# A minibinder against a Ger(x)C spore germination domain

Our starting design is a helical minibinder of 82 residues, lying with its first and fourth helices against a largely hydrophobic surface. That surface belongs to a Ger(x)C family spore germination C-terminal domain-containing protein from Bacillaceae.

The target: MVRWLDGETARAANFVTSEINRTPVVLPCGDKGNVTINAIGVKSKIKTEIHHEQPVIHTSLNVMGETVDTSCELDLSNPKLLKEFEKKMENKLKKQIKKTISIAQKEKADIFGFGDALSRTNPDYWRQHKKNWDNLFSDAQISMKVNVNVINSEMRMEPYEPN

The starting design: SAAAIRQRLMYAMVQAILDGSFTRKFMRILSARFKNATGKASKELFRELEELMQRPDSDFDEAFEAAIELYKAQKEEEAAAQ

Computed backbone of the complex, before any changes:
Amino acid sequence: MVRWLDGETARAANFVTSEINRTPVVLPCGDKGNVTINAIGVKSKIKTEIHHEQPVIHTSLNVMGETVDTSCELDLSNPKLLKEFEKKMENKLKKQIKKTISIAQKEKADIFGFGDALSRTNPDYWRQHKKNWDNLFSDAQISMKVNVNVINSEMRMEPYEPN
Amino acid sequence: SAAAIRQRLMYAMVQAILDGSFTRKFMRILSARFKNATGKASKELFRELEELMQRPDSDFDEAFEAAIELYKAQKEEEAAAQ
Repeated sequence: MVRWLDGETARAANFVTSEINRTPVVLPCGDKGNVTINAIGVKSKIKTEIHHEQPVIHTSLNVMGETVDTSCELDLSNPKLLKEFEKKMENKLKKQIKKTISIAQKEKADIFGFGDALSRTNPDYWRQHKKNWDNLFSDAQISMKVNVNVINSEMRMEPYEPN
Repeated sequence: SAAAIRQRLMYAMVQAILDGSFTRKFMRILSARFKNATGKASKELFRELEELMQRPDSDFDEAFEAAIELYKAQKEEEAAAQ
């Protein structure tokens, strides 16, 4: 069952493993090797504020990943190595998500519903400006923070590997 | 609700980006946002988006552009109905 998450309930559910939520990511290591990491949980949060009558939207993504396997001679319990893979995943996500939001802003099409989020947190501002929202959305400052945490699959008490 | 749809869209977009391929799940959630289109133009564009989702080789940019055009048509029709 796929659970769509918001607020505190979303935080508690982010670590529930689901086959629906598993997304394999293959990252290179060494000359010819790969590491496979499953994305197993995603939490998204939006904070909105008004600064000088302009909307400012802060978005954040927290992604939980799990190592699956590697063809490299790597110690997958090494936290420095996992941090490098986290950074690569973070950069890939940030780049593409920013591109998608920028296209929507250029087209003045709030397809992700940021206006709905603003209407809940700043209802007086929304009431005054909703007829002009597409223009305000196009000029809005939208930031994206992406954090990826990768855990070793051994933390899940994986079955003993047979000889 | 609109908040639930937004969360599901972000989730599915993360999956599409990390997988490196277009995902039908993202497009299904996005199309649900427009399922109740009432104007002639938005109904036609919604049908075209649904047809795009049936193709196994559809890419993200193609589908996202179609969804933007559907959004614009729907907003125009809402304004004209006032």

Every structure and outcome here is computed, and none is measured. We compare each variant with the baseline, the best design so far. Replacements are always on the binder, and the residues they touch are the target's.

## Asparagine in place of Ala3, tryptophan in place of Gln7

We annotate this pair as strongly affinity-reducing in prediction. Ala3 only grazes Asp116, while Gln7 rests on Ser44. The variant has no reliable pose. Tryptophan may be too bulky, but we cannot separate the replacements.

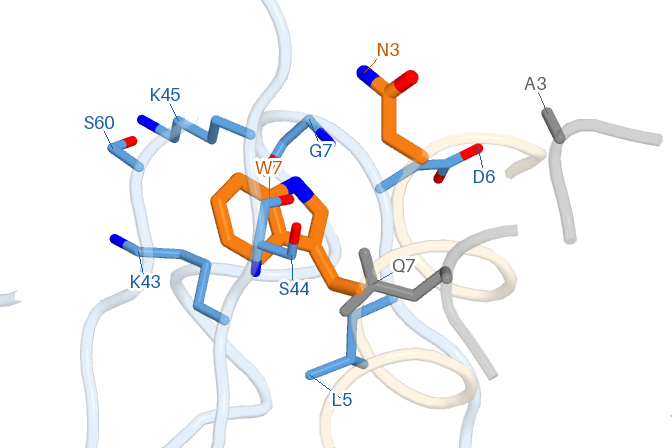
Asn3 and Trp7 overlaid on the baseline pose near Lys43 and Ser44, with old side chains gray, new ones orange and target residues blue. The close-ups each come from a single predicted structure, whose polar contacts are dashed; the text follows the consensus of the predictions, so the two can differ.

## Leucine in place of Phe64

Checked in silico, leucine here looks like a downgrade. Phe64 lies against Thr100, Ile103, Ile111 and Phe112, and the variant finds no convincing placement. This baseline may rely on the ring's reach.

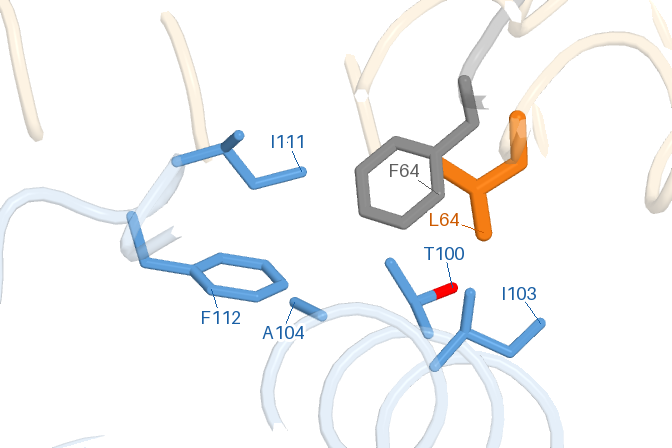
Leucine in place of Phe64, near the target's Thr100, Ile111 and Phe112.

## Arginine in place of Lys72

With arginine, the design is predicted to bind far more loosely. Lys72 forms a salt bridge with Glu107. Arginine keeps the charge, yet the pose becomes uncertain, which the contacts do not explain.

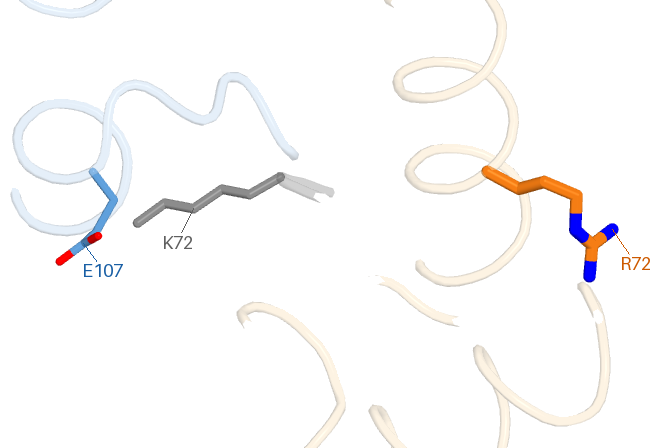
Arg72 overlaid on the baseline pose beside the target's Glu107.

## Leucine in place of Arg6, isoleucine in place of Tyr71

This variant should bind much less avidly than the baseline. Arg6 pairs with Asp116, and Tyr71 hydrogen-bonds to Asp134. Neither hydrocarbon replacement can do that, so either could account for the lack of a dependable pose.

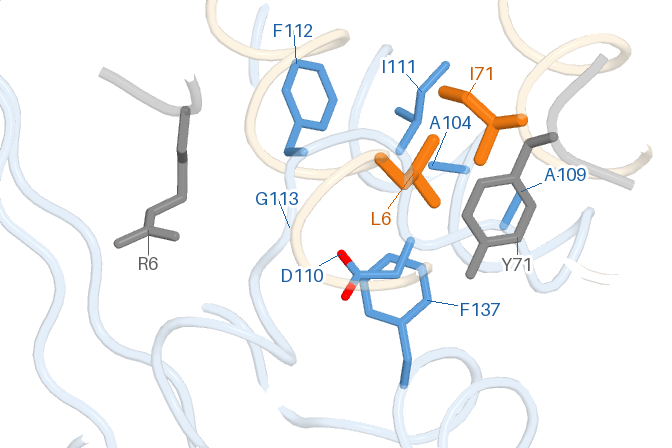
Leu6 and Ile71 overlaid on the baseline pose near the target's Ala109 through Gly113.

## Asparagine in place of Asp19

Predicted binding is sharply down with asparagine. Asp19, in a loop, touches Thr23 and has no salt bridge to the target. Why losing its charge leaves the placement unresolved is unclear.

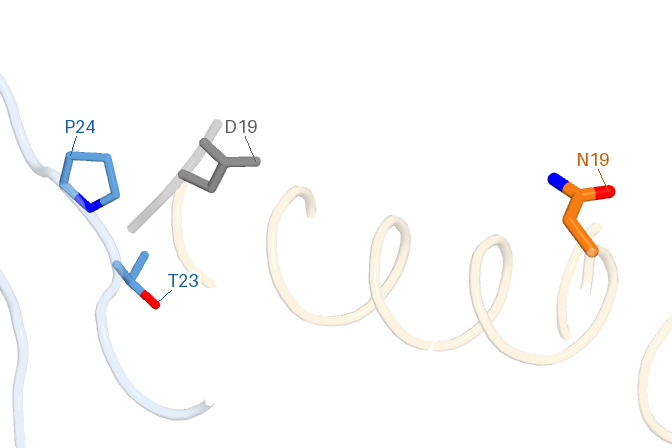
Asn19 overlaid on the baseline pose near the target's Thr23 and Pro24.

## Glutamine in place of both Arg6 and Leu9

The computed verdict on this pair is a large loss of affinity. Arg6 and Leu9 both lean on Phe112, and the variant does not dock convincingly. Losing the Asp116 salt bridge, putting a polar group against Phe112, or both could be responsible.

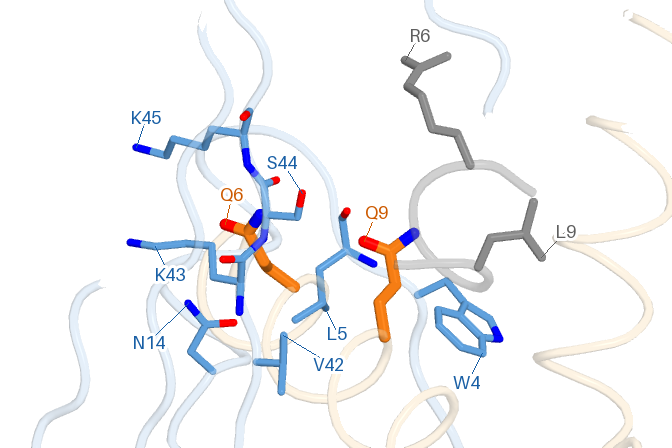
Gln6 and Gln9 overlaid on the baseline pose near the target's Trp4, Leu5 and Ser44.

## Aspartate in place of Ala2, methionine in place of Gln7

On the computer, these look like a major downgrade, with no trustworthy pose. Ala2 brushes Asp116, which might repel an aspartate, and methionine removes the polar amide beside Ser44. Neither is tested alone.

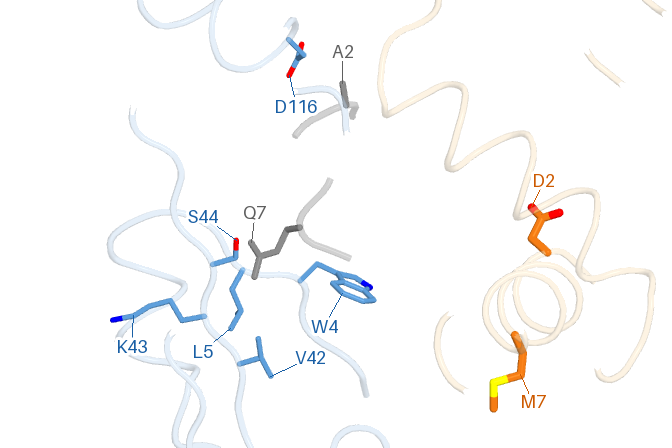
Asp2 and Met7 overlaid on the baseline pose near the target's Ser44 and Asp116.

## Lysine in place of Tyr11, tyrosine in place of Gln15

With this pair, the design is predicted to bind more tightly. Lys11 keeps the contact Tyr11 makes with Val42. Where Gln15 hardly reaches the target, Tyr15 settles against Ile20, Thr23, Ala39 and Val42, and the binder's Phe22 also meets Thr23. The ring plausibly fills a nonpolar patch, though the credit belongs to the pair. Both replacements enter the baseline.

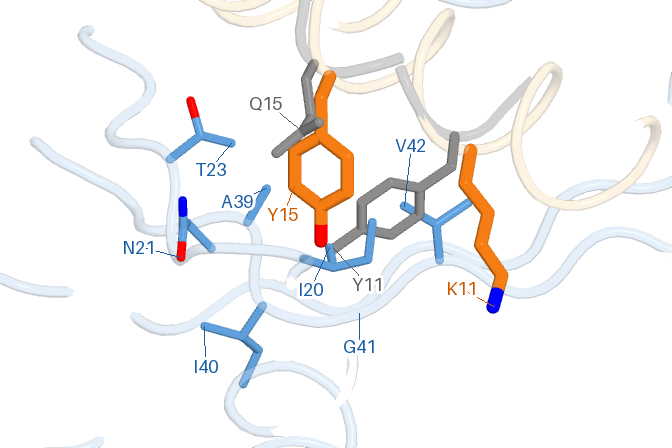
Lys11 and Tyr15 near the target's Ile20, Thr23, Ala39 and Val42.

## Phenylalanine in place of Lys75

We expect this binder to hold on far less avidly. Lys75 makes a salt bridge with Asp134, which an uncharged ring cannot supply. That may be why no clear pose emerges.

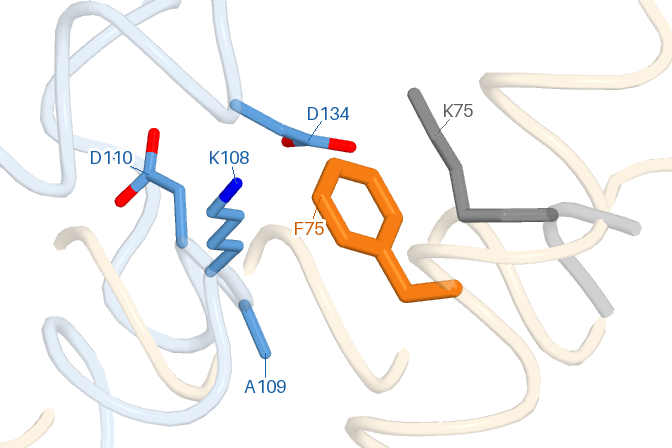
Phe75 overlaid on the baseline pose near the target's Asp110 and Asp134.

## Methionine in place of Phe26

Methionine sends modelled binding well below the baseline. Phe26 sits against Phe112, and the variant's placement is unreliable. A flexible chain may be a poor substitute for ring-to-ring packing.

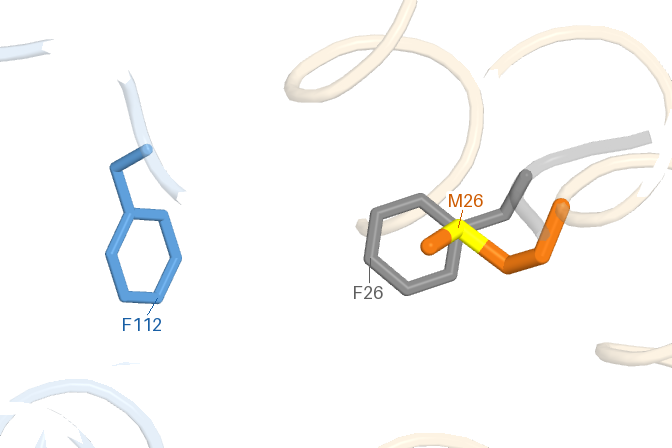
Methionine in place of Phe26, beside the target's Phe112.

## Threonine in place of Tyr15

Threonine is predicted to be strongly affinity-reducing. It gives up Ile20, Ala39 and Val42 and only skims Thr23, although the binder's Gln7 picks up Lys43. This suggests that the position needs a side chain large enough to span the patch.

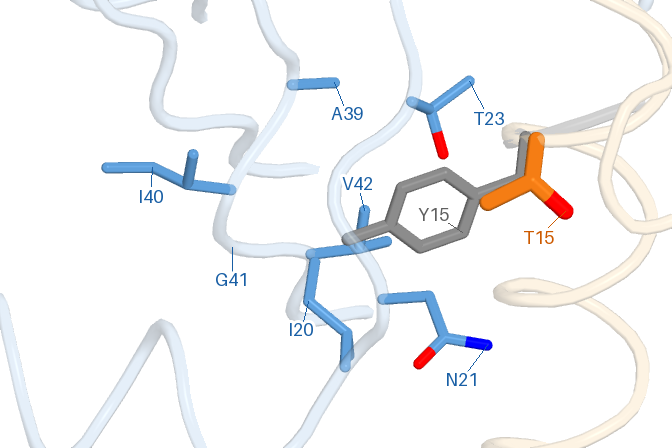
Threonine in place of Tyr15, near the target's Ile20, Thr23 and Val42.

## Leucine in place of Ser58

Checked computationally, leucine looks like an upgrade. Neither side chain at this loop position steadily touches the target. Elsewhere, the binder's Lys25 gains a salt bridge with Glu19, so the effect may be indirect, by a route the contacts do not reveal. We carry Leu58 forward.

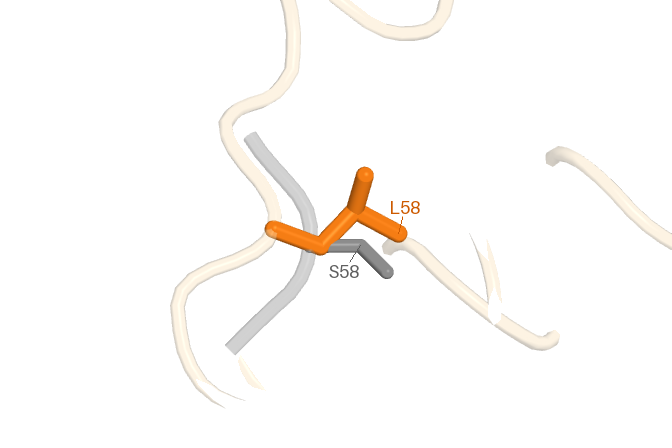
Leucine in place of Ser58, with no target residue close enough to draw.

## Glutamine in place of Leu18

As for glutamine, the model has it binding far more loosely. Leu18 nestles against Met89 and Leu93, whereas Gln18 touches Val25 instead. Despite some gains elsewhere, the binder's Ile17 loses Lys92 and Ile97, and Tyr15 loses Ile20. An amide probably suits this greasy site poorly.

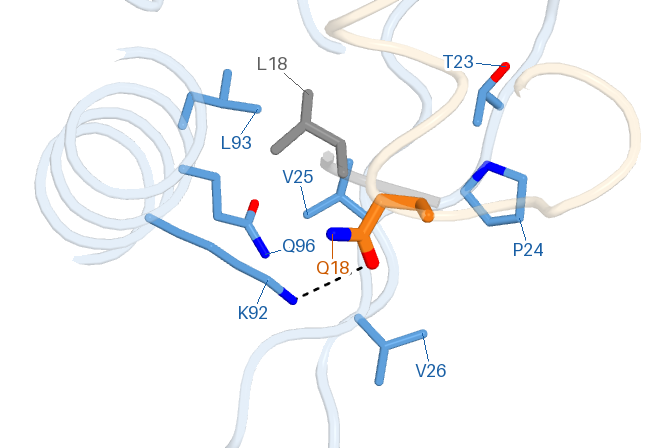
Glutamine in place of Leu18, near the target's Val25, Lys92 and Leu93.

## Leucine in place of Ile17

The leucine variant should bind much less avidly. Ile17 fits among Lys92, Leu93, Gln96 and Ile97, while its isomer yields no settled pose. Both are hydrophobic, so branching seems to matter.

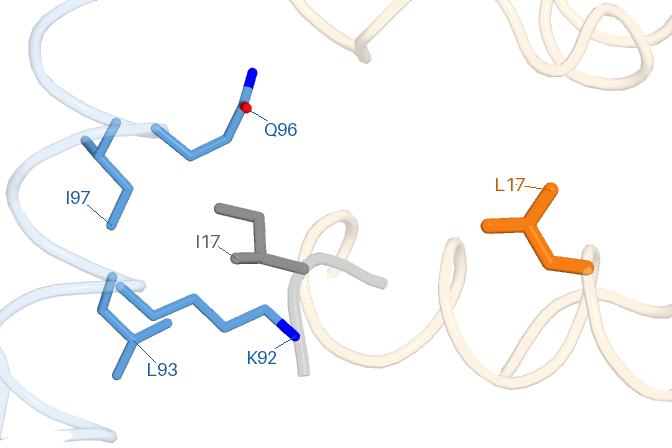
Leu17 overlaid on the baseline pose near the target's Lys92, Leu93, Gln96 and Ile97.

## Proline in place of Leu18

With proline, computed binding drops steeply, and the pose is in doubt. Proline probably cannot reach Met89 and Leu93 as leucine does, and it may distort the end of the helix.

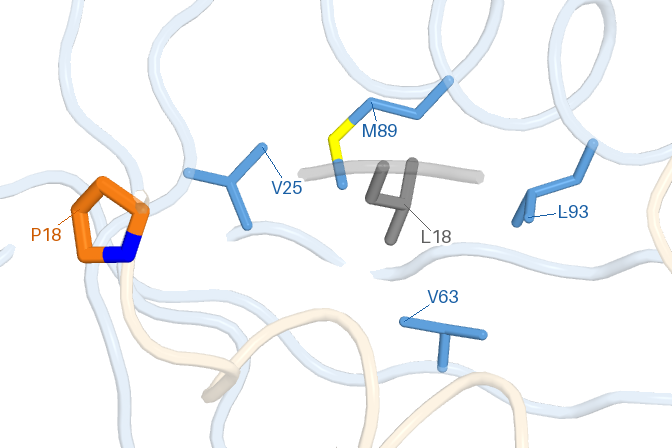
Pro18 overlaid on the baseline pose near the target's Met89 and Leu93.

## Leucine in place of Phe64

On the present baseline, this replacement is predicted to be affinity-enhancing. Leu64 keeps Thr100 but lets go of Ile103, Ile111 and Phe112, and the binder's Ile68 loses Ala104 and Ala109. Meanwhile, the binder's Ala2 gains Leu5, and its Ile5 gains Trp4 and Thr9.

The same replacement scores worse on the starting design, so the intervening changes may let the binder settle differently. Leu64 joins the baseline.

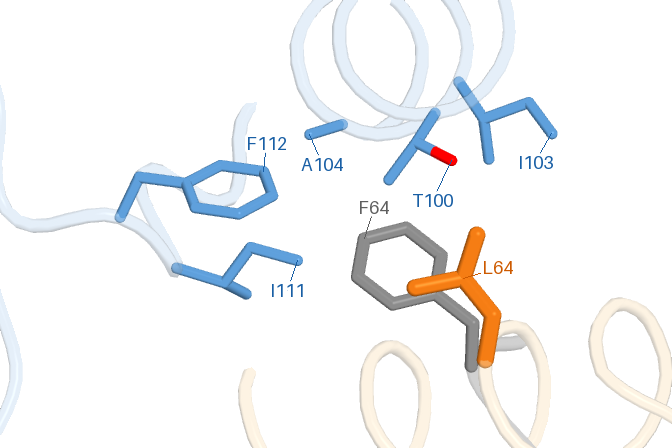
Leucine in place of Phe64, near the target's Thr100, Ile103 and Phe112.

## Leucine in place of Ile17

Checked in silico on this baseline, leucine looks like a downgrade. It keeps Gln96 and Ile97 but loses Lys92 and Leu93. The binder's Met13 and Tyr15 gain contacts, while its Lys11 loses a hydrogen bond to Asn21. Again, isoleucine's shape appears to fit better.

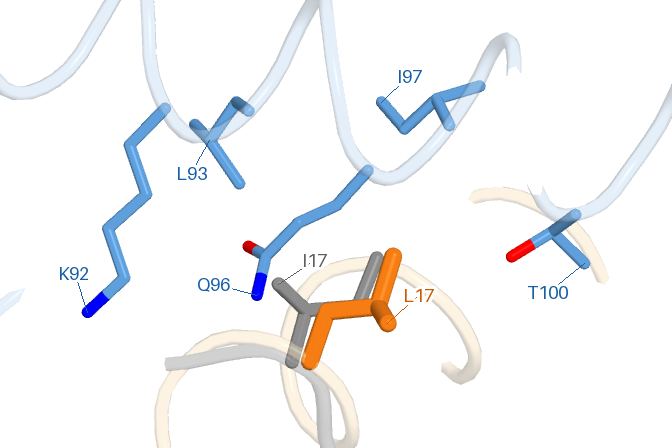
Leucine in place of Ile17, near the target's Lys92, Leu93, Gln96 and Ile97.

## What this target wants from a binder

The best design carries Lys11, Tyr15, Leu58 and Leu64. It has a confidently modelled interface and is predicted to bind far better than the start.

Its sequence: SAAAIRQRLMKAMVYAILDGSFTRKFMRILSARFKNATGKASKELFRELEELMQRPDLDFDEALEAAIELYKAQKEEEAAAQ

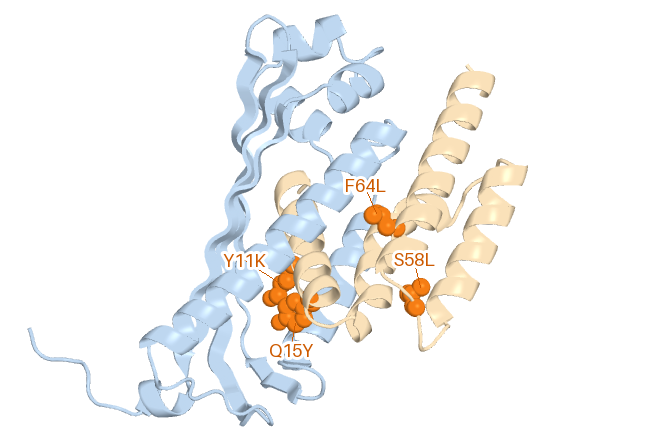
The final complex, target pale blue and binder pale orange, with side chains that differ from the start as orange spheres.

The predictions favor a hydrophobic first helix, with Ile17 against Leu93 and Ile97, and Leu18 against Met89 and Leu93. They favor a large ring at binder position 15, near Ile20, and keeping phenylalanine at 26. The binder's Leu9, Met10 and Met13 cover the target's Phe112.

Around that core, they favor retaining positive charges facing target acids: Lys72 with Glu107, Lys75 with Asp134, and Arg6 with Asp116, though Arg6 is never replaced alone. Leucine helps indirectly at binder position 58, and at 64 only on the later background.

They argue against threonine at binder position 15, and glutamine or proline at 18. Even conservative replacements deserve caution, since leucine at 17, asparagine at 19 and arginine at 72 all lower predicted binding.